# Mutating a minibinder against ATP synthase subunit delta

A single phenylalanine, with its broad nonpolar ring, stands out in the site considered here on bacterial ATP synthase subunit delta. Every structure and every effect on binding below comes from computation, not from experiment.

The target sequence, possibly one domain of the protein: MVRSQEIARRYAEALYEVAVDADALEAVQGDLAEITQGLGENEEVQRFLSHPLVPRDAKSALLTAAFPDLTEWVGRFVDVLIRHQRERYIDLIWEQFVALRNAREGRLPVRIDSARPLSEQDRQRVQAKLEGAWNRPVVLHEQIDPTLLGGVRIEVNGRVVDGSIRLRLDQLQQQLQE

The starting binder, 71 residues long: QSEKEELKELIRILLKILLIIAKKQKEKGNPEAKKPLKEVLKALQKFMKEYGIDPSEFKEDFEEIEKIIKQ

Predicted complex (target, then binder):
């Protein structure tokens, strides 16, 4: 586990370089996102893929059947991961790939938690306001958190810009809990 | 043997996953999934033979997936 992020970063850097050379960054990122989402929805698939008794051919065929439209580059990349028994890192690799792309493009990743989905208009207003405040292109990552009592919670560079009543209640609870 | 029972559980999990995949790809009208699905089923039959697992224990699951593939 200590080496998980280092391993994932190296794979992400290699895939990023291939995607840049092929002018396929958007397609490759989309493929990784699709795989990560599909695997995250089913723990049993993850358990199957990581099991040492499962033949490599079965793992490869399963992923090809689940994602038959992968780009050539991602398909080959997944085969490499399975050959080296690193398929369990796919979600971390996706996270590192997105982070690398954002850094290289100068984009600021911002996470928004809200009790309900933002309208497209609200999403655009928030994006424009953040881009004005930080003077950088912004990539919004929305997440629904029904525990928010009102407003939104915004996280920039790992720092929370608090518009959530829930966070303030949690902070008070921690201060009172000794 | 407990290893054999673990392998049977893995087979059940795989067949459940394959059914979900087959249904999703059929709903999308994606014929590209047919060949990979057949490849997984073939690999699974070979796996069962290697470990002495009776394929009849999973006959209904195989047939359900095969039916979707043939459509």
């Amino acid at each position: 586990m200590v080496r998980s992020q280092e391993i994932a970063r190296r794979y992400a850097e290699a895939l990023y370089e291939v995607a840049v050379d092929a002018d396929a960054l958007e397609a490759v990122q989309g493929d990784l996102a699709e795989i990560t989402q599909g695997l995250g929805e089913n723990e049993e698939v993850q358990r199957f893929l990581s099991h040492p008794l499962v033949p490599r051919d079965a793992k490869s065929a399963l992923l090809t059947a689940a994602f038959p439209d992968l780009t050539e580059w991602v398909g080959r990349f997944v085969d490499v991961l399975i050959r080296h028994q690193r398929e369990r890192y796919i979600d971390l690799i996706w996270e590192q790939f997105v982070a690398l792309r954002n850094a290289r493009e100068g984009r600021l990743p911002v996470r928004i938690d809200s009790a309900r989905p933002l309208s497209e208009q609200d999403r655009q207003r928030v994006q424009a306001k953040l881009e004005g405040a930080w003077n950088r292109p912004v990539v919004l990552h929305e997440q629904i958190d029904p525990t928010l009592l009102g407003g939104v919670r915004i996280e920039v560079n790992g720092r929370v810009v608090d518009g959530s009543i829930r966070l303030r209640l949690d902070q008070l609870q921690q201060q009172l809990q000794e | 043997q407990s290893e054999k029972e673990e392998l049977k559980e893995l087979i059940r999990i795989l067949l459940k996953i394959l059914l979900i995949i087959a249904k999703k790809q059929k709903e999308k009208g994606n014929p590209e999934a047919k060949k990979p699905l057949k490849e997984v089923l073939k690999a699974l039959q070979k796996f069962m033979k290697e470990y002495g697992i009776d394929p009849s224990e999973f006959k209904e699951d195989f047939e359900e997936i095969e039916k979707i593939i043939k459509q």

The starting binder has no reliably modelled position on the target. All mutations are in the binder, and each mutant is compared with the parent sequence, meaning the best design so far.

1. Assume E6H+L14V is introduced. Is binding predicted to drop? No, it is predicted to stay about level. In the first helix, an acid becomes histidine and a leucine shrinks to valine. The binder still has no dependable placement, so contacts cannot explain the result. Neither mutation is kept.

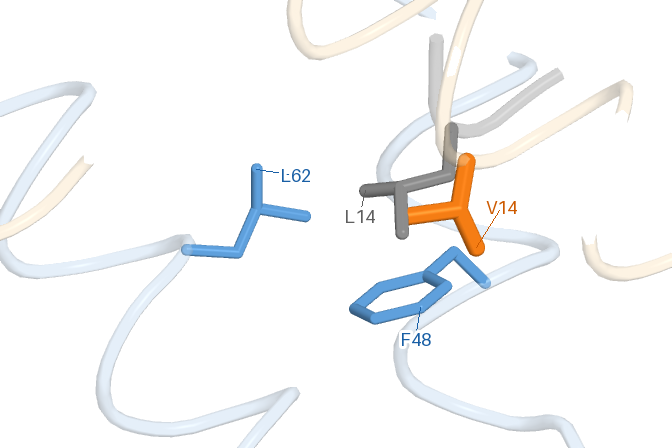
L14V, with the old side chain in gray, the new one in orange, and target F48 and L62 in blue. Here and below, any dashes link polar atoms that lie close in one sampled model; the description keeps to bonds found in a majority of the models.

2. Is it true that E6N+L7Y+F47Y would impair recognition of the target? Yes, predicted recognition suffers. The first helix loses a charge, and each helix trades a nonpolar side chain for tyrosine. Burying those hydroxyls could be costly, but neither design docks clearly enough to tell. The parent sequence stays.

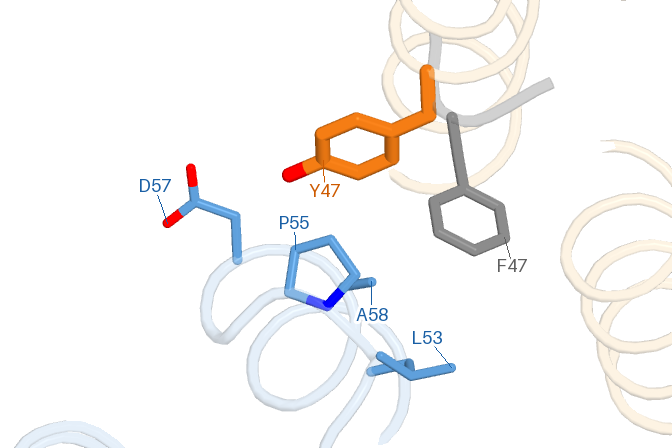
F47Y with target L53, P55, D57 and A58.

3. If we swap in E32L+A33V, does the binder hold on any differently? Not really; its predicted hold is about the same. Both mutations add nonpolar bulk early in the second helix, yet the binder's placement remains uncertain. They are not carried forward.

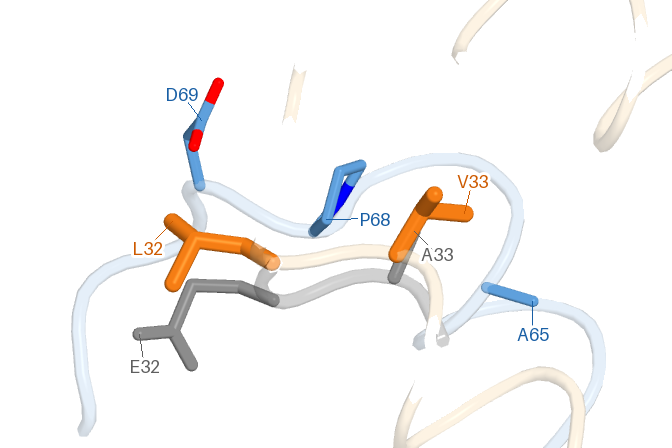
E32L+A33V with target A65, P68 and D69.

4. What happens to binding if we go with E9N+L14I? It is predicted to improve, and this mutant becomes the parent sequence. The binder now takes up a defined position, with I14 in its first helix resting against target F48, while N9 makes no lasting contact. Isoleucine branches closer to the backbone than leucine and may fit the ring better, although removing the charge at position 9 could also contribute.

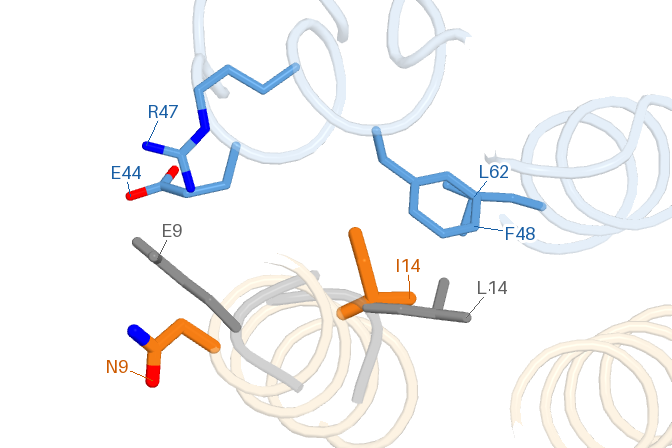
E9N+L14I with target E44, R47, F48 and L62.

5. Suppose E3Q+I14P is introduced. Is binding predicted to fall? Yes, steeply. In the parent sequence, binder E3 meets target L53 and binder I14 meets target F48; the mutant no longer docks reliably and is dropped. Proline lacks the backbone hydrogen a helix needs, so distortion of the first helix is a likely cause, though E3Q is not tested alone.

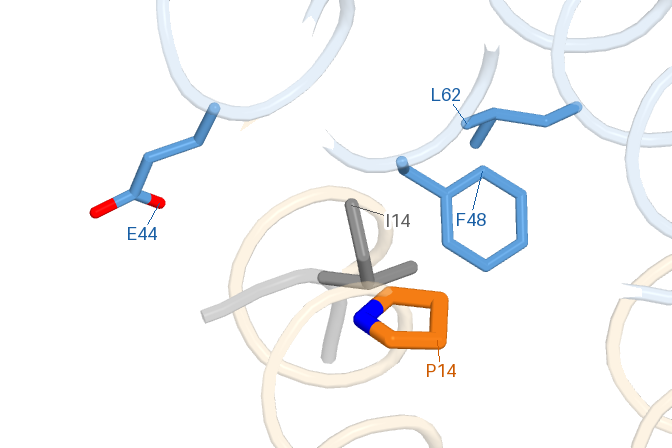
I14P with target E44, F48 and L62.

6. E3K+L10M+L44E would impair recognition: true or false? True, and the predicted loss is large. Beforehand, binder E3 touches target L53, binder L10 lies against target F48 and H51, and binder L44 reaches the same phenylalanine from the second helix. Afterward there is no trustworthy placement. A charged glutamate beside that nonpolar ring is a plausible culprit, but the other mutations may share the blame. None is kept.

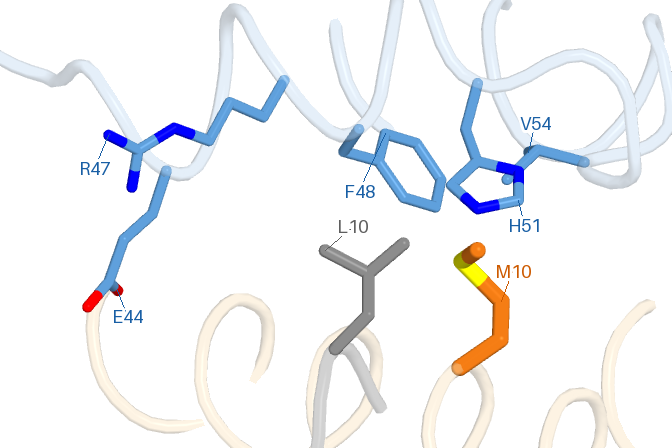
L10M with target E44, R47, F48, H51 and V54.

7. With P36A+E39K+V40L swapped into the second helix, does the binder grip differently? Yes, it is predicted to hold on better. Binder V40 contacts target A61 and L62, and the longer leucine also reaches target A58. Binder A36 keeps proline's contacts with target T64 and A65, while position 39 only grazes target A61 either way. Elsewhere, binder L10, I21 and N30 gain contacts with target R47, A65 and P68, respectively. Fuller packing and a more regular helix may both help. All three mutations carry forward.

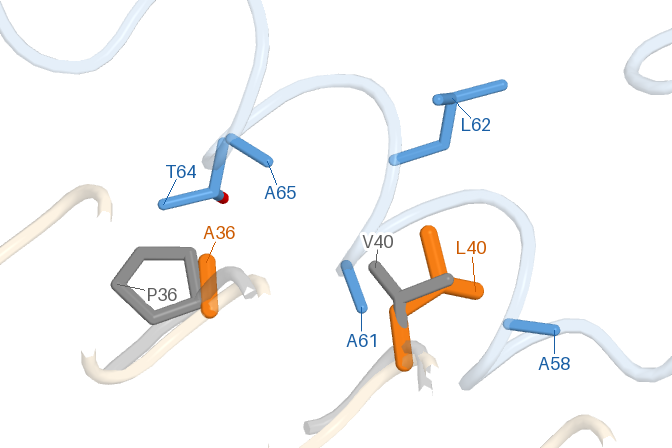
P36A+V40L with target A58, A61, L62, T64 and A65.

8. What does Q25V+A43N do to binding? Predicted binding gets weaker. Binder Q25, late in the first helix, leans on target P68, whereas the shorter valine only brushes target A65. In the second helix, N43 keeps alanine's contact with target A58 but brings a polar amide to a methyl group. Either change could account for the loss, and the parent sequence stands.

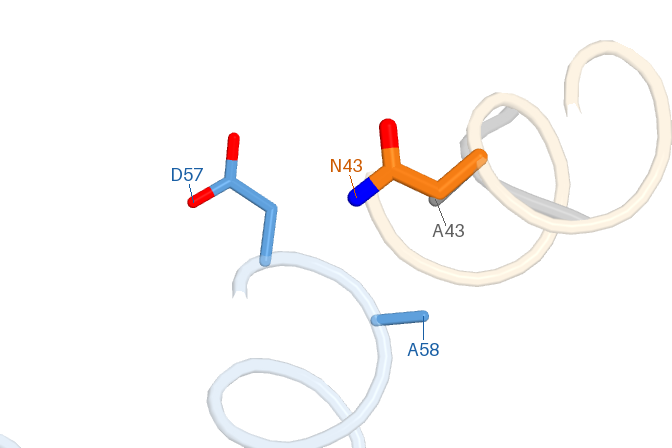
A43N with target D57 and A58.

9. Assume we make A43I+F47L. Is binding predicted to drop? No, it is predicted to rise sharply, and both mutations join the parent sequence. In the second helix, I43 covers target D57 as well as A58, where alanine meets only A58. Binder F47 touches target L53, V54 and P55, while leucine retains just P55. The extra nonpolar surface at 43 and the smaller side chain at 47 may seat the helix better, though their effects cannot be separated.

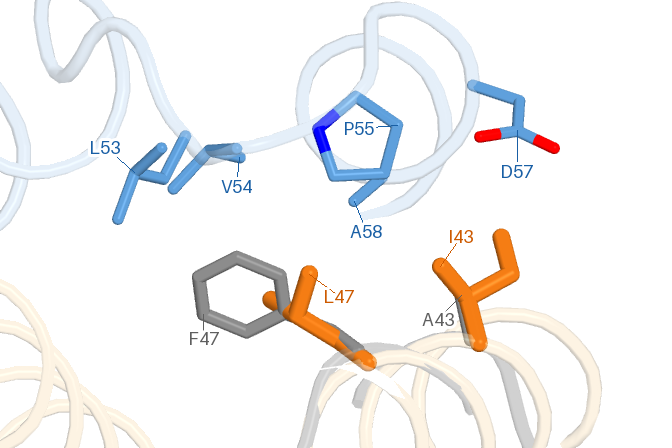
A43I+F47L with target L53, V54, P55, D57 and A58.

10. Would Q25F+L37F+L40I impair recognition? Yes, in the prediction it does, so the mutant is set aside. The new phenylalanines preserve the old contacts, 25 with target P68 and 37 with target A65, but I40 loses leucine's reach to target A58. Binder I14 gains target V45 and L62, while binder I17, I21 and N30 lose their packing against target V45, A65 and P68, respectively. The bulky rings and altered branching may shift how both helices sit.

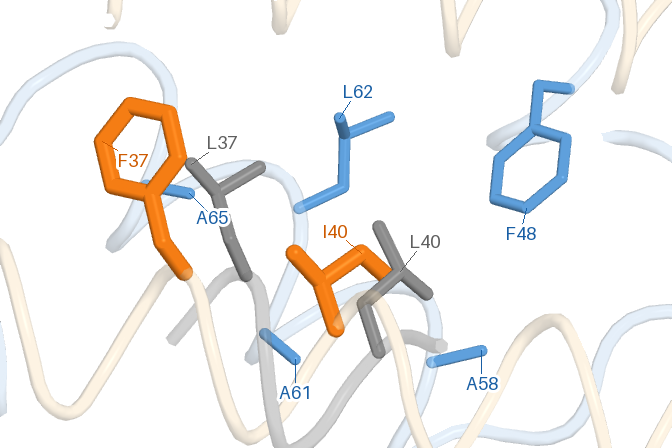
L37F+L40I with target F48, A58, A61, L62 and A65.

11. If we swap in L7H+A36G+L37I, does the hold change? Yes, it is predicted to loosen. Binder position 7 still meets target L53, but G36 and I37 only skim the surface around target T64 and A65 that their predecessors press against. New contacts, including a salt bridge from binder K16 to target E44, come with losses: binder L10 and L44 leave target F48, and binder Y51 leaves target L53. The lost packing probably outweighs the gains, and glycine may also weaken the helix. Nothing is kept.

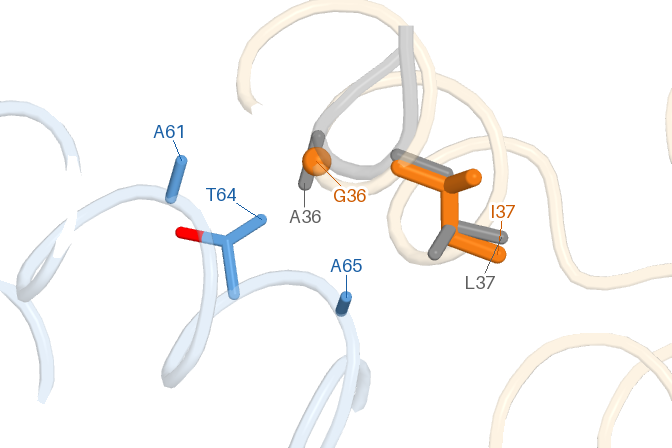
A36G+L37I with target A61, T64 and A65.

12. What happens if we go with N30D+A33S+L47E? Binding is predicted to weaken. In the binder's loop, N30 hydrogen-bonds to target D69; aspartate instead puts two negative charges close together. Binder S33 keeps alanine's contact with target P68 and adds a hydrogen bond to the backbone of target A65, but binder Q25 slips off that proline. Binder E47 brings a charge to target P55 in place of leucine. The two acids plausibly cost more than the new bond returns, and the parent sequence stays.

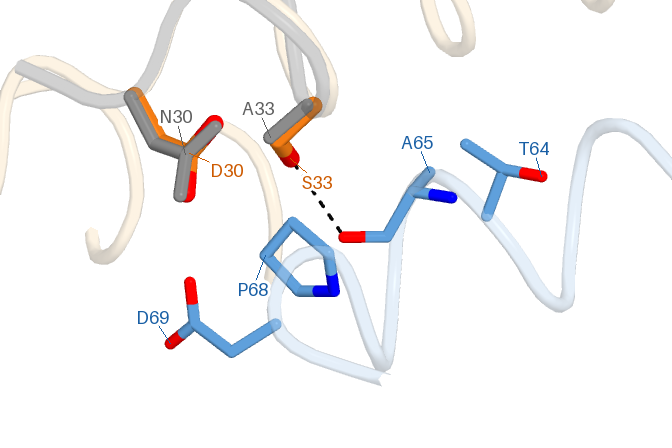
N30D+A33S with target T64, A65, P68 and D69.

13. Suppose E3L+I21M+L47K is introduced. Is binding predicted to decline? Yes, by a wide margin. Binder position 3 loses its faint touch on target L53. In the first helix, M21 contacts target L62 and A66 rather than isoleucine's A65 and A66, and neighboring contacts rearrange, with binder L10 leaving target F48. Binder K47 still meets target P55. Both charges tried at 47 appear in poorer mutants, suggesting a nonpolar preference, though neither is isolated. The mutant is discarded.

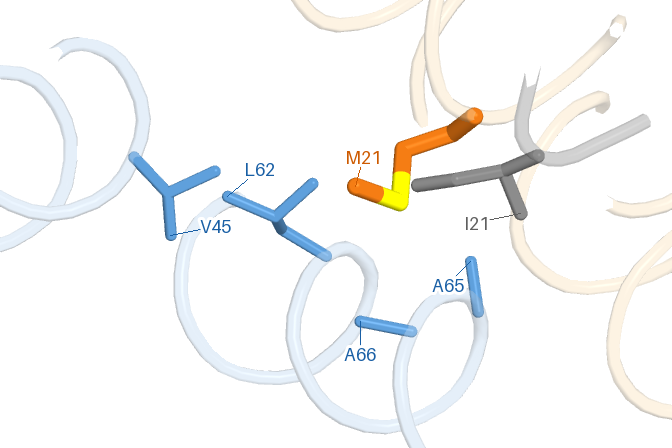
I21M with target V45, L62, A65 and A66.

14. Is it true that I13S+K26R+E32K would impair recognition? No, predicted recognition improves, and all three mutations are kept. Binder S13 touches target E44 as isoleucine does, and position 26 has no stable contact before or after. Binder K32 settles against target T64, where glutamate only grazes T64 and P68. Meanwhile binder I14 gains target V45 and L62, and binder L10 loses target F48. A small polar serine may suit its acidic neighbor and let the first helix sit closer, but the credit cannot be assigned.

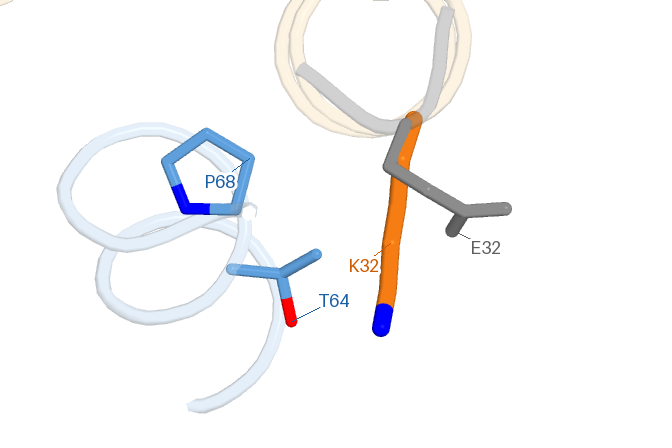
E32K with target T64 and P68.

15. If we swap in I17V+Y51Q, is the grip any different? Not appreciably, according to the prediction. Binder I17's firm contact with target V45 becomes a light touch on target N42, E44 and V45, and Q51 only brushes target L53, which tyrosine lies against. Binder L10 regains target F48 as binder I14 loses target L62. These contacts do not clearly explain the level result. The parent sequence is retained.

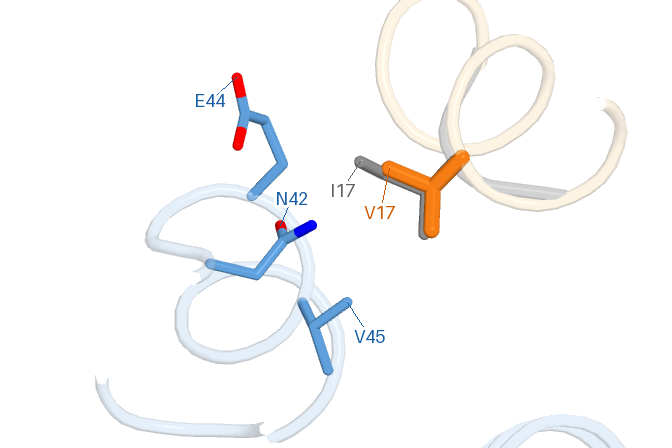
I17V with target N42, E44 and V45.

16. What becomes of binding with E6F+L40T? It is predicted to get much weaker. Binder position 6 stays against target H51, but T40 scarcely reaches target A61 and L62 and gives up leucine's contact with A58. Binder K39 gains target A61, while binder I14 loses target L62. The short, polar threonine probably underfills this nonpolar patch, although E6F may contribute. Neither mutation is kept.

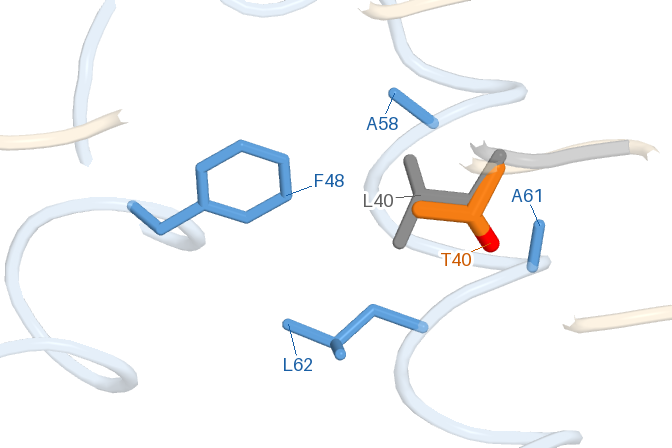
L40T with target F48, A58, A61 and L62.

The best design is mutant 14, which carries E9N+I13S+L14I+K26R+E32K+P36A+E39K+V40L+A43I+F47L. It is predicted to bind far better than the starting binder, and its interface is modelled with confidence.

Its sequence: QSEKEELKNLIRSILKILLIIAKKQREKGNPKAKKALKKLLKILQKLMKEYGIDPSEFKEDFEEIEKIIKQ

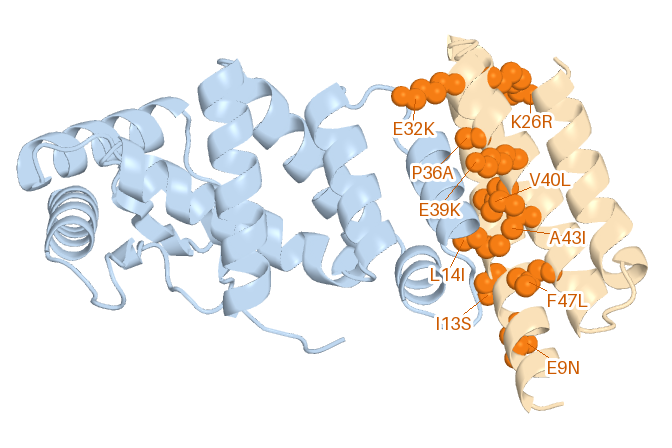
The final complex, with the target in pale blue, the binder in pale orange, and side chains that differ from the start as orange spheres.

The predictions favor two helices that present aliphatic side chains to the target's nonpolar surface. At the center, binder I14 meets target V45, F48 and L62, with binder L44 also against the ring. Binder L40 spans target A58, A61 and L62, binder I43 covers target D57 and A58, and binder L47 rests on target P55. Binder I21, A36 and L37 gather around target A65.

Around the edge, the favored design uses polar residues: binder S13 by target E44, Q25 by target P68, K32 by target T64, and N30 hydrogen-bonded to target D69.

Because the mutations come in groups, each single-position preference is an inference. With that caution, the predictions argue against proline at binder position 14, glycine at 36, a short or polar side chain at 40, charges at 44 or 47, and an acid at 30 facing target D69.